The target is a rhodanese-like domain-containing protein from Fluviicola. Its site is a mostly helical surface, where a hydrophobic patch lies among charged and polar side chains.

Target sequence: MKHSIFLILFSTLFACNQKTTNGKTLVVDVRTESIWRQGHACIGVNIPLPELEKHKSELLKYDTVIFICETGKSAQQATSYMNAEKEHTTIFKNGISWVNYQCP

Starting minibinder, 92 residues: SALVESIVKEAFKAVEKFHQGKMSKSYKKRVRAAIRIVARAMLKYGDKDDEELMKILLNSDNPDVPEIIKSVEDSDIQYIVLLVKREIKRAQ

Predicted starting complex, target first:
Amino acid sequence: MKHSIFLILFSTLFACNQKTTNGKTLVVDVRTESIWRQGHACIGVNIPLPELEKHKSELLKYDTVIFICETGKSAQQATSYMNAEKEHTTIFKNGISWVNYQCP
Amino acid sequence: SALVESIVKEAFKAVEKFHQGKMSKSYKKRVRAAIRIVARAMLKYGDKDDEELMKILLNSDNPDVPEIIKSVEDSDIQYIVLLVKREIKRAQ
């Protein structure tokens, strides 16, 4: 009785802690660096679409990654690319345009 | 080569899936040609970054090369570069 309850509680606490250790959202602008330098959101980082593969393992460390670009097309391509990856818990979303991510 | 044609096959599937099979026959032909051009260039110039590689393609002595690249949407070209990189990595 006591040992079974303890094991269940311990396992539940461990699972909850693992969820909270990855509680970050990253915004990623997938436009080319030259276009990004001309004007971009105040938050997030620039990872041009062709470079996503070399950053894949880093992106998978976040709970949520929101891709943005000019019109949403490249952001949807990035979302589709990452969602083809098997066995991950990261949520990849199309945030459409960088202009929607300006700071006040 | 057999590697290039394997890359073209797999990358084209992903582009076609993205477009939900709604590319025109003419556009499909240009996309396949663009994938082949990019795959050959990456295999030949494997130490070049994407900007250098695209510069080589757009300044090619074969005028068909820049013509084909320019005839495909910029976002699809960037997606093709990503997909070809993946397929080359998978072959290693």
């Amino acid at each position: 009785m006591k040992h079974s309850i303890f094991l269940i509680l311990f396992s539940t606490l461990f699972a909850c802690n693992q969820k909270t250790t990855n509680g970050k959202t990253l915004v990623v602008d997938v436009r080319t660096e030259s276009i990004w330098r001309q004007g971009h959101a105040c938050i997030g980082v620039n990872i041009p679409l062709p470079e996503l593969e070399k950053h894949k393992s880093e992106l998978l460390k976040y709970d949520t990654v929101i891709f943005i670009c000019e019109t949403g097309k490249s952001a949807q391509q990035a979302t589709s690319y990452m969602n083809a990856e098997k066995e991950h818990t990261t949520i990849f979303k199309n945030g459409i345009s960088w202009v929607n991510y300006q700071c006040p | 080569s057999a590697l290039v044609e394997s890359i073209v096959k797999e990358a084209f599937k992903a582009v076609e899936k993205f477009h939900q099979g709604k590319m025109s026959k003419s556009y499909k032909k240009r996309v396949r040609a663009a994938i082949r051009i990019v795959a050959r260039a990456m295999l030949k110039y494997g130490d070049k970054d994407d900007e250098e590689l695209m510069k080589i393609l757009l300044n090619s002595d074969n005028p068909d090369v820049p013509e084909i690249i320019k005839s495909v949407e910029d976002s699809d070209i960037q997606y093709i570069v990503l997909l070809v990189k993946r397929e080359i990595k998978r072959a290693q």

The target's L49, P50, L52 and Y81 form the patch, with E51, E53, K73, Q76 and Q77 nearby. Every structure and binding outcome here comes from computation rather than experiment. Each mutant is built on and compared with the template, the best design so far.

## Mutant 1

If E73→I went into the binder, would the predicted complex be more or less stable?

Result: Much less stable. The binder's loop residue E73 forms a salt bridge with target K73. With isoleucine, no reliable binding mode emerges, probably because a hydrocarbon side chain cannot pair with lysine's charge.

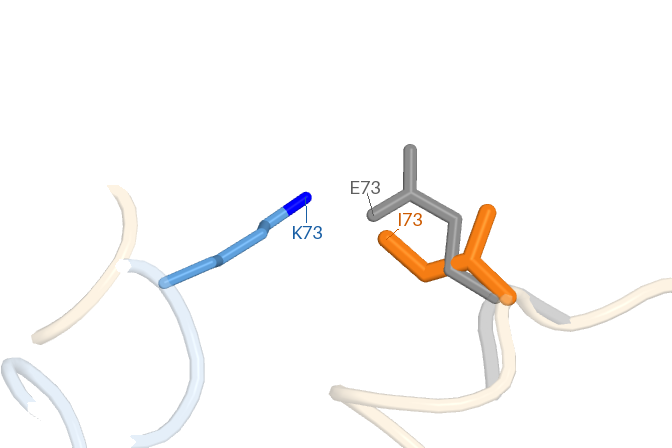
E73→I overlaid on the template's pose, with the old side chain gray, the new one orange and target K73 blue. Each close-up shows one of several predicted models, with close polar atoms joined by dashes; the description keeps to bonds found in a majority of the models.

## Mutant 2

Up, down, or flat: predicted binding after D76→Y?

Result: Sharply down. D76, on binder helix 5, hydrogen-bonds to target Q77. The mutant cannot be placed with confidence, suggesting that a bulky ring suits this polar spot poorly.

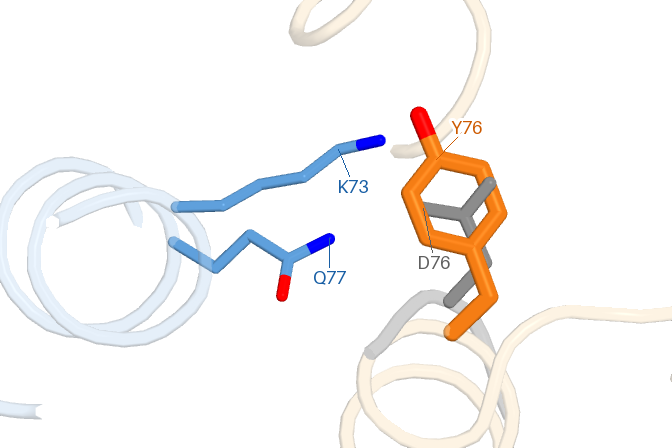
D76→Y on the template's pose, beside target K73 and Q77.

## Mutant 3

Is the Y79→I + L82→F variant predicted to be a stronger binder?

Result: No, far weaker. On binder helix 5, Y79 rests against target L49 and Q77, while L82 nestles among target L49, P50, L52 and Y81. Both replacements are hydrophobic, yet docking becomes uncertain. Shape may matter, though neither mutation can be blamed alone.

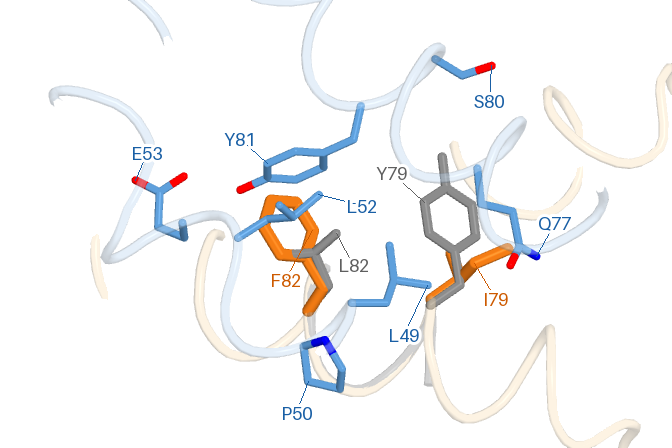
Y79→I + L82→F on the template's pose, near target L49, P50, L52, Q77 and Y81.

## Mutant 4

With D49→L in the binder, would the modelled complex be more or less stable?

Result: Much more stable, and this mutant becomes the template. Neither aspartate nor leucine at this binder loop position keeps steady contact with the target, so the contacts do not explain the gain.

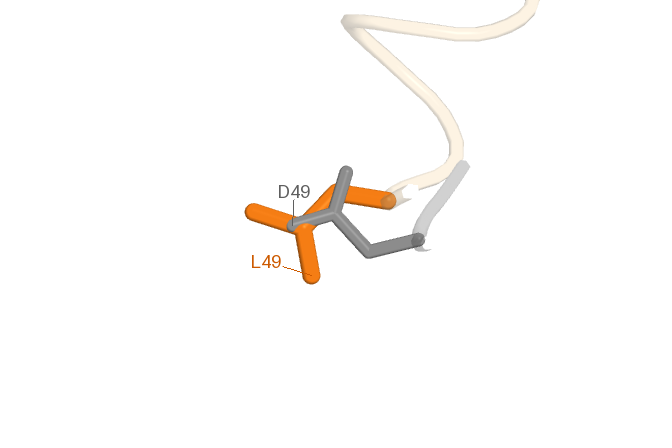
D49→L, with no target residue close enough to draw.

## Mutant 5

Up, down, or flat: computed binding after R86→W?

Result: Far down. R86, on binder helix 5, lies against target Y81. Tryptophan leaves the binding mode unsettled, perhaps because its rigid rings cannot follow the tyrosine as a flexible, positively charged arginine can.

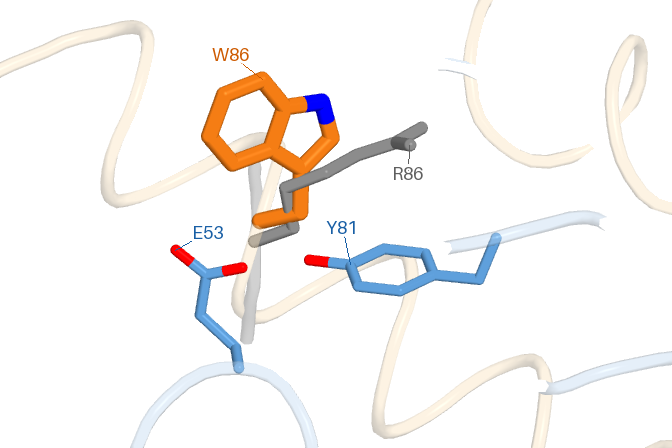
R86→W beside target E53 and Y81.

## Mutant 6

Is the Y79→H variant expected to bind more strongly?

Result: No, much more weakly. In this template, binder Y79 leans on target Q77 and Y81. Histidine yields no convincing complex, and its smaller, more polar ring may cover that surface less well.

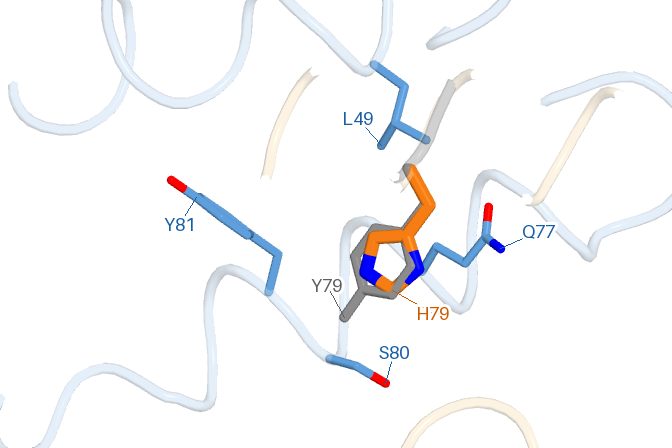
Y79→H on the template's pose, with target L49, Q77, S80 and Y81.

## Mutant 7

If the binder took D76→I, would the predicted complex gain or lose stability?

Result: It loses a great deal. Isoleucine cannot reproduce binder D76's hydrogen bond to target Q77, and the mutant has no dependable placement. Together with the tyrosine mutant, this suggests a preference for a small, polar side chain.

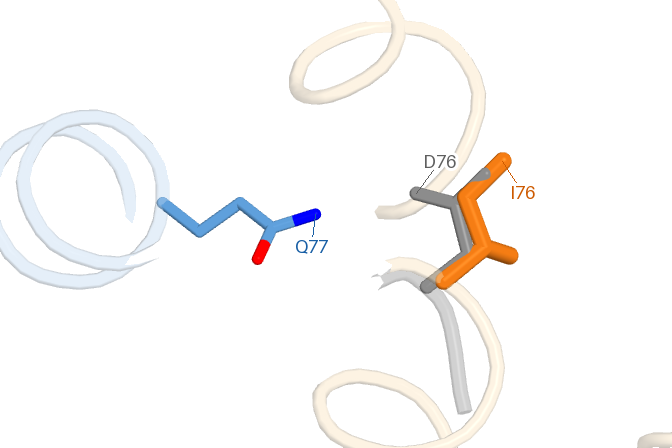
D76→I on the template's pose, next to target Q77.

## Mutant 8

Up, down, or flat: modelled binding after E73→D?

Result: Up, and the mutation joins the template. Binder E73 only grazes target K73 in the outgoing template, whereas D73 forms a salt bridge with it. Binder D76 gains a bridge to the same lysine. The shorter side chain seems to position the negative charge better.

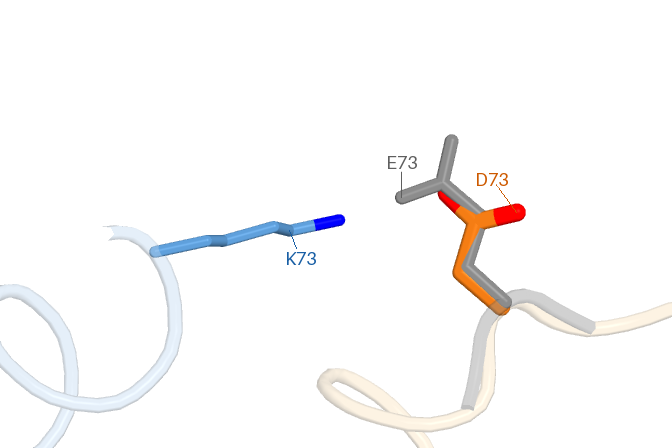
E73→D beside target K73.

## Mutant 9

Is the L82→K variant a stronger binder in the predictions?

Result: No, a far weaker one. Binder L82 sits against target L49, P50, L52, E53 and Y81. Lysine gives no trustworthy arrangement. Burying its charge probably costs more than the target's E53 could repay.

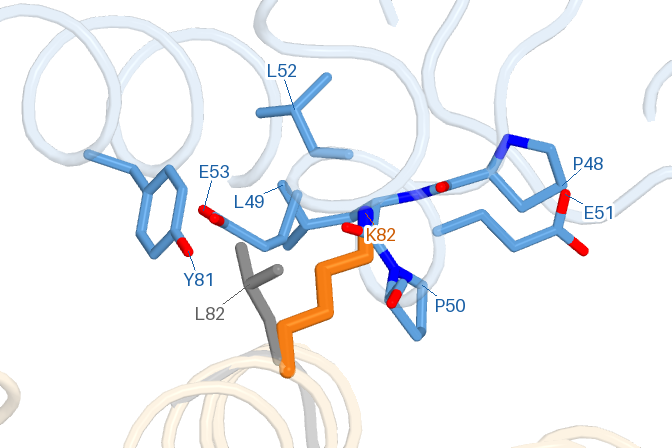
L82→K on the template's pose, among target L49, P50, L52, E53 and Y81.

## Mutant 10

Would L82→A make the computed complex more or less stable?

Result: Much less stable. Alanine adds no charge, but the binder still fails to settle on the site. A methyl group is probably too short to fill the space leucine occupies in the target's hydrophobic patch.

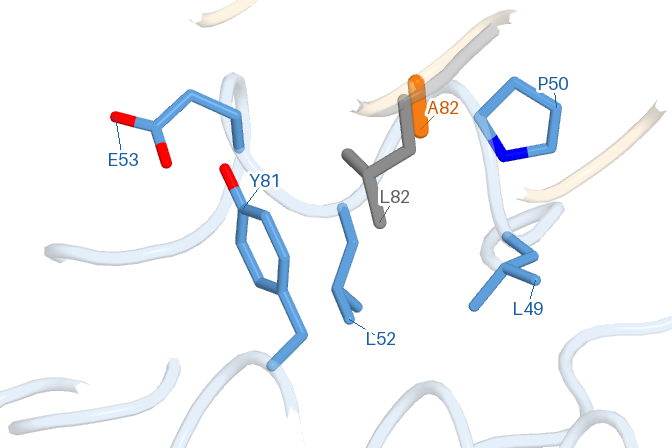
L82→A on the template's pose, facing target L49, P50, L52, E53 and Y81.

## Mutant 11

Up, down, or flat: predicted binding after H19→E + L82→E?

Result: Steeply down, with no clear binding mode. H19, on binder helix 1, only brushes target K73, while binder L82 fills the hydrophobic patch. Putting an acid there, beside target E53, is the likelier cause, but the two effects are not separated.

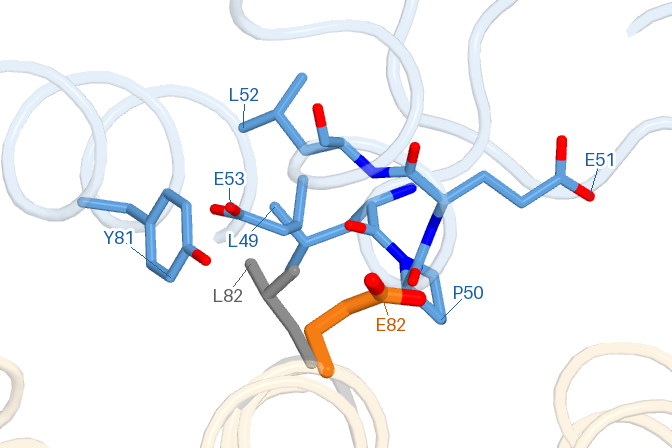
L82→E on the template's pose, near target L49, P50, L52, E53 and Y81.

## Mutant 12

Is the L82→S + L83→Y variant predicted to bind more strongly?

Result: No, far more weakly. Both binder leucines touch target Y81, and L82 also reaches the rest of the patch. The mutant's position is uncertain. Serine may remove hydrophobic contact and tyrosine may crowd the interface, but their shares are unknown.

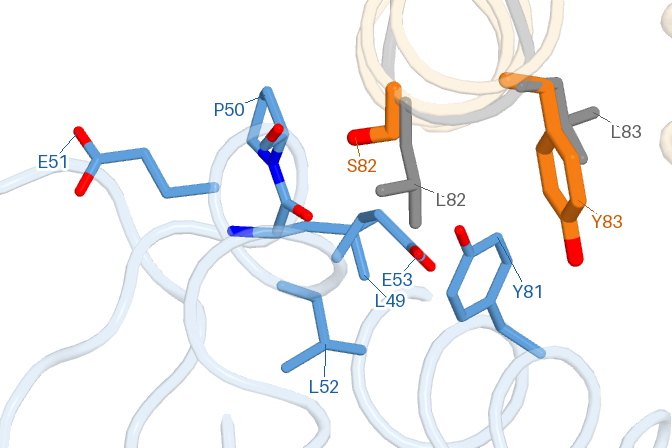
L82→S + L83→Y on the template's pose, with target L49, P50, L52 and Y81.

## Mutant 13

If M42→L + K85→I went into the binder, would the modelled complex be more or less stable?

Result: More stable, and both mutations enter the template. Position 42, on binder helix 2, has no lasting target contact either way. On helix 5, K85's hydrogen bond to the backbone of target P50 gives way to I85 packing against target E53.

Binder K89 also gains packing against target E53, and binder D50 no longer sits near the like charge of target E51. Closer packing and less repulsion may both help, though neither mutation is tested alone.

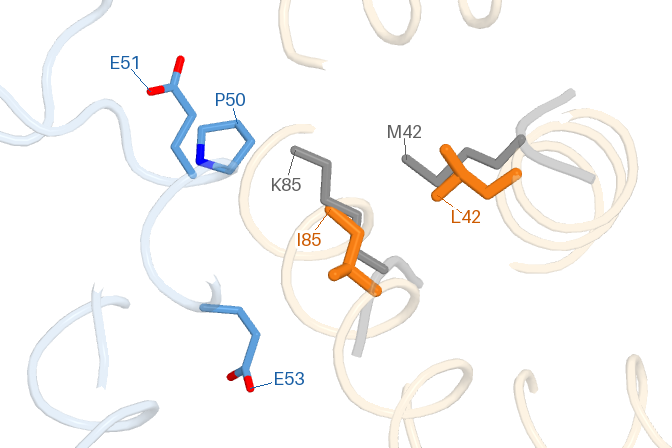
M42→L + K85→I, with target P50, E51 and E53.

## Mutant 14

Up, down, or flat: expected binding after E51→H + R86→E?

Result: Far down, with no reliable docking. The binder's E51, on helix 3, lies near the target's own E51, so histidine might ease repulsion. However, glutamate replaces the binder arginine resting on target Y81 and could repel target E53 and E85. Either mutation may contribute.

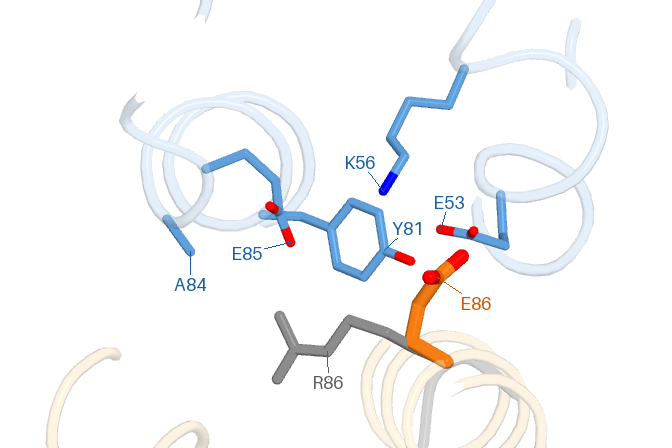
R86→E on the template's pose, near target E53, Y81 and E85.

## Mutant 15

Is the L82→D variant computed to be a stronger binder?

Result: No, much weaker. The binder leucine's contacts with the target patch give way to an ill-defined complex. Aspartate is both short and charged, so it plausibly combines the drawbacks of alanine and lysine.

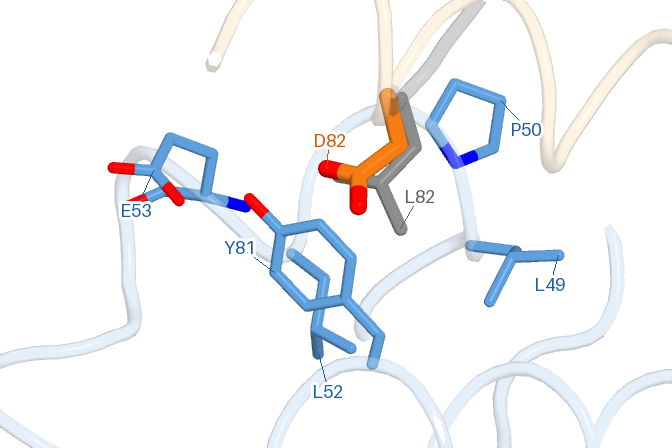
L82→D on the template's pose, among target L49, P50, L52, E53 and Y81.

## Mutant 16

With R90→K, would the predicted complex be more or less stable?

Result: About equally stable, so the template keeps R90. This arginine on binder helix 5 forms a salt bridge with target E85, while lysine makes no persistent contact. That peripheral bridge apparently adds little.

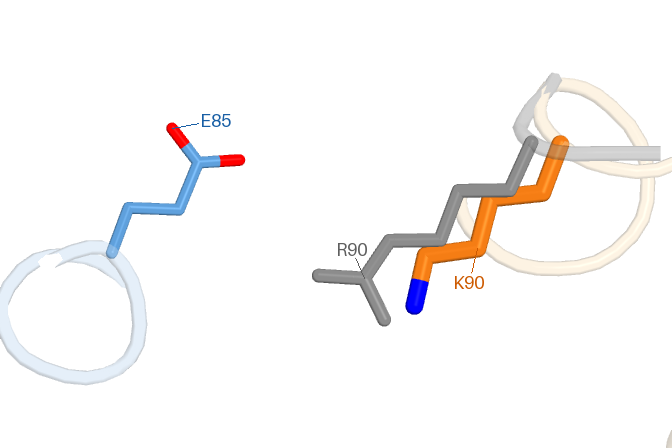
R90→K with target E85.

## Mutant 17

Up, down, or flat: modelled binding after L82→I?

Result: Sharply down. Isoleucine matches binder L82 in size and hydrophobic character, yet finds no secure fit against the target patch. It branches closer to the backbone, which suggests that leucine's particular shape matters.

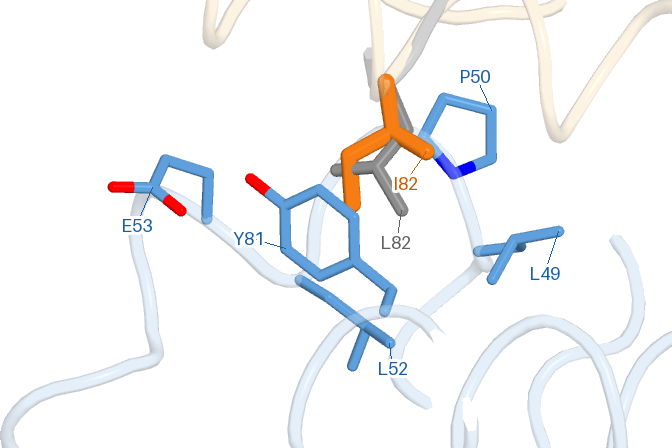
L82→I beside target L49, P50, L52, E53 and Y81.

## Mutant 18

Is the D50→Y variant predicted to be a stronger binder?

Result: Yes, stronger, and the mutation is kept. D50, on binder helix 3, has no consistent target contact in the template, whereas Y50 lies against target P50. Aromatic rings often stack well on proline, so tyrosine probably extends the interface.

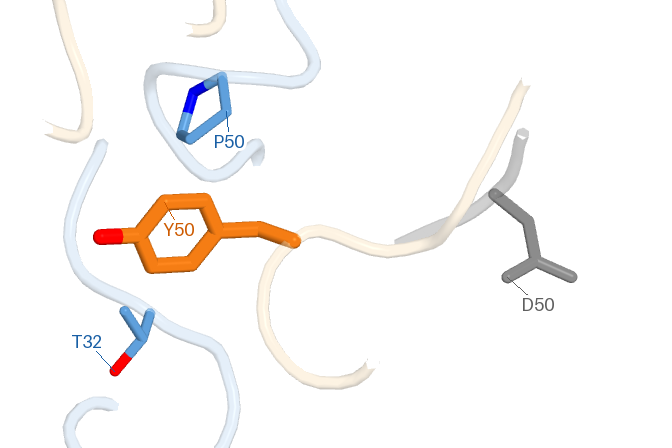
D50→Y with target T32 and P50, the old binder overlaid on the new pose.

## What this target wants

The best design overall carries M42→L + D49→L + D50→Y + E73→D + K85→I and is predicted to bind far better than the start.

Final sequence: SALVESIVKEAFKAVEKFHQGKMSKSYKKRVRAAIRIVARALLKYGDKLYEELMKILLNSDNPDVPEIIKSVDDSDIQYIVLLVIREIKRAQ

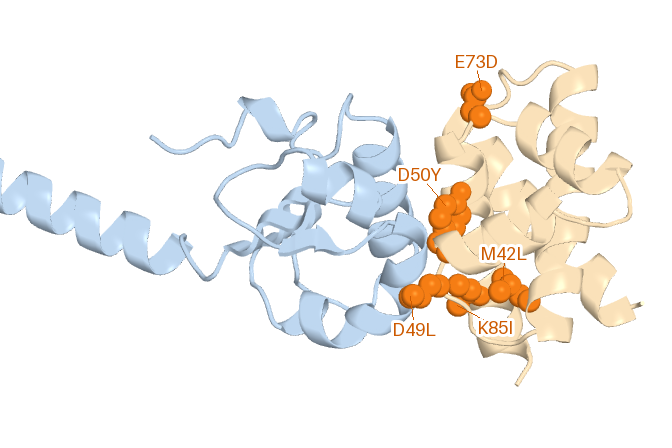
The whole final complex, with the target pale blue, the binder pale orange and side chains that differ from the start as orange spheres.

The predictions favor a binder whose helix 5 lays leucine 82 into the target's hydrophobic patch, with tyrosine 79 and arginine 86 against target Y81. Toward target K73 and Q77, they favor short acidic side chains, with aspartate at binder positions 73 and 76.

Around that core, they favor binder tyrosine 50 against target P50, and binder leucine 49 for reasons the contacts leave open. Binder isoleucine 85, against target E53, is favored in combination with leucine 42. Binder F18, S75, Q78, V81, L83 and K89 also line the modelled interface, but none is varied alone.

The predictions argue against charged, smaller or differently branched residues at binder position 82, isoleucine at 73, bulky or hydrophobic residues at 76, histidine at 79 and tryptophan at 86.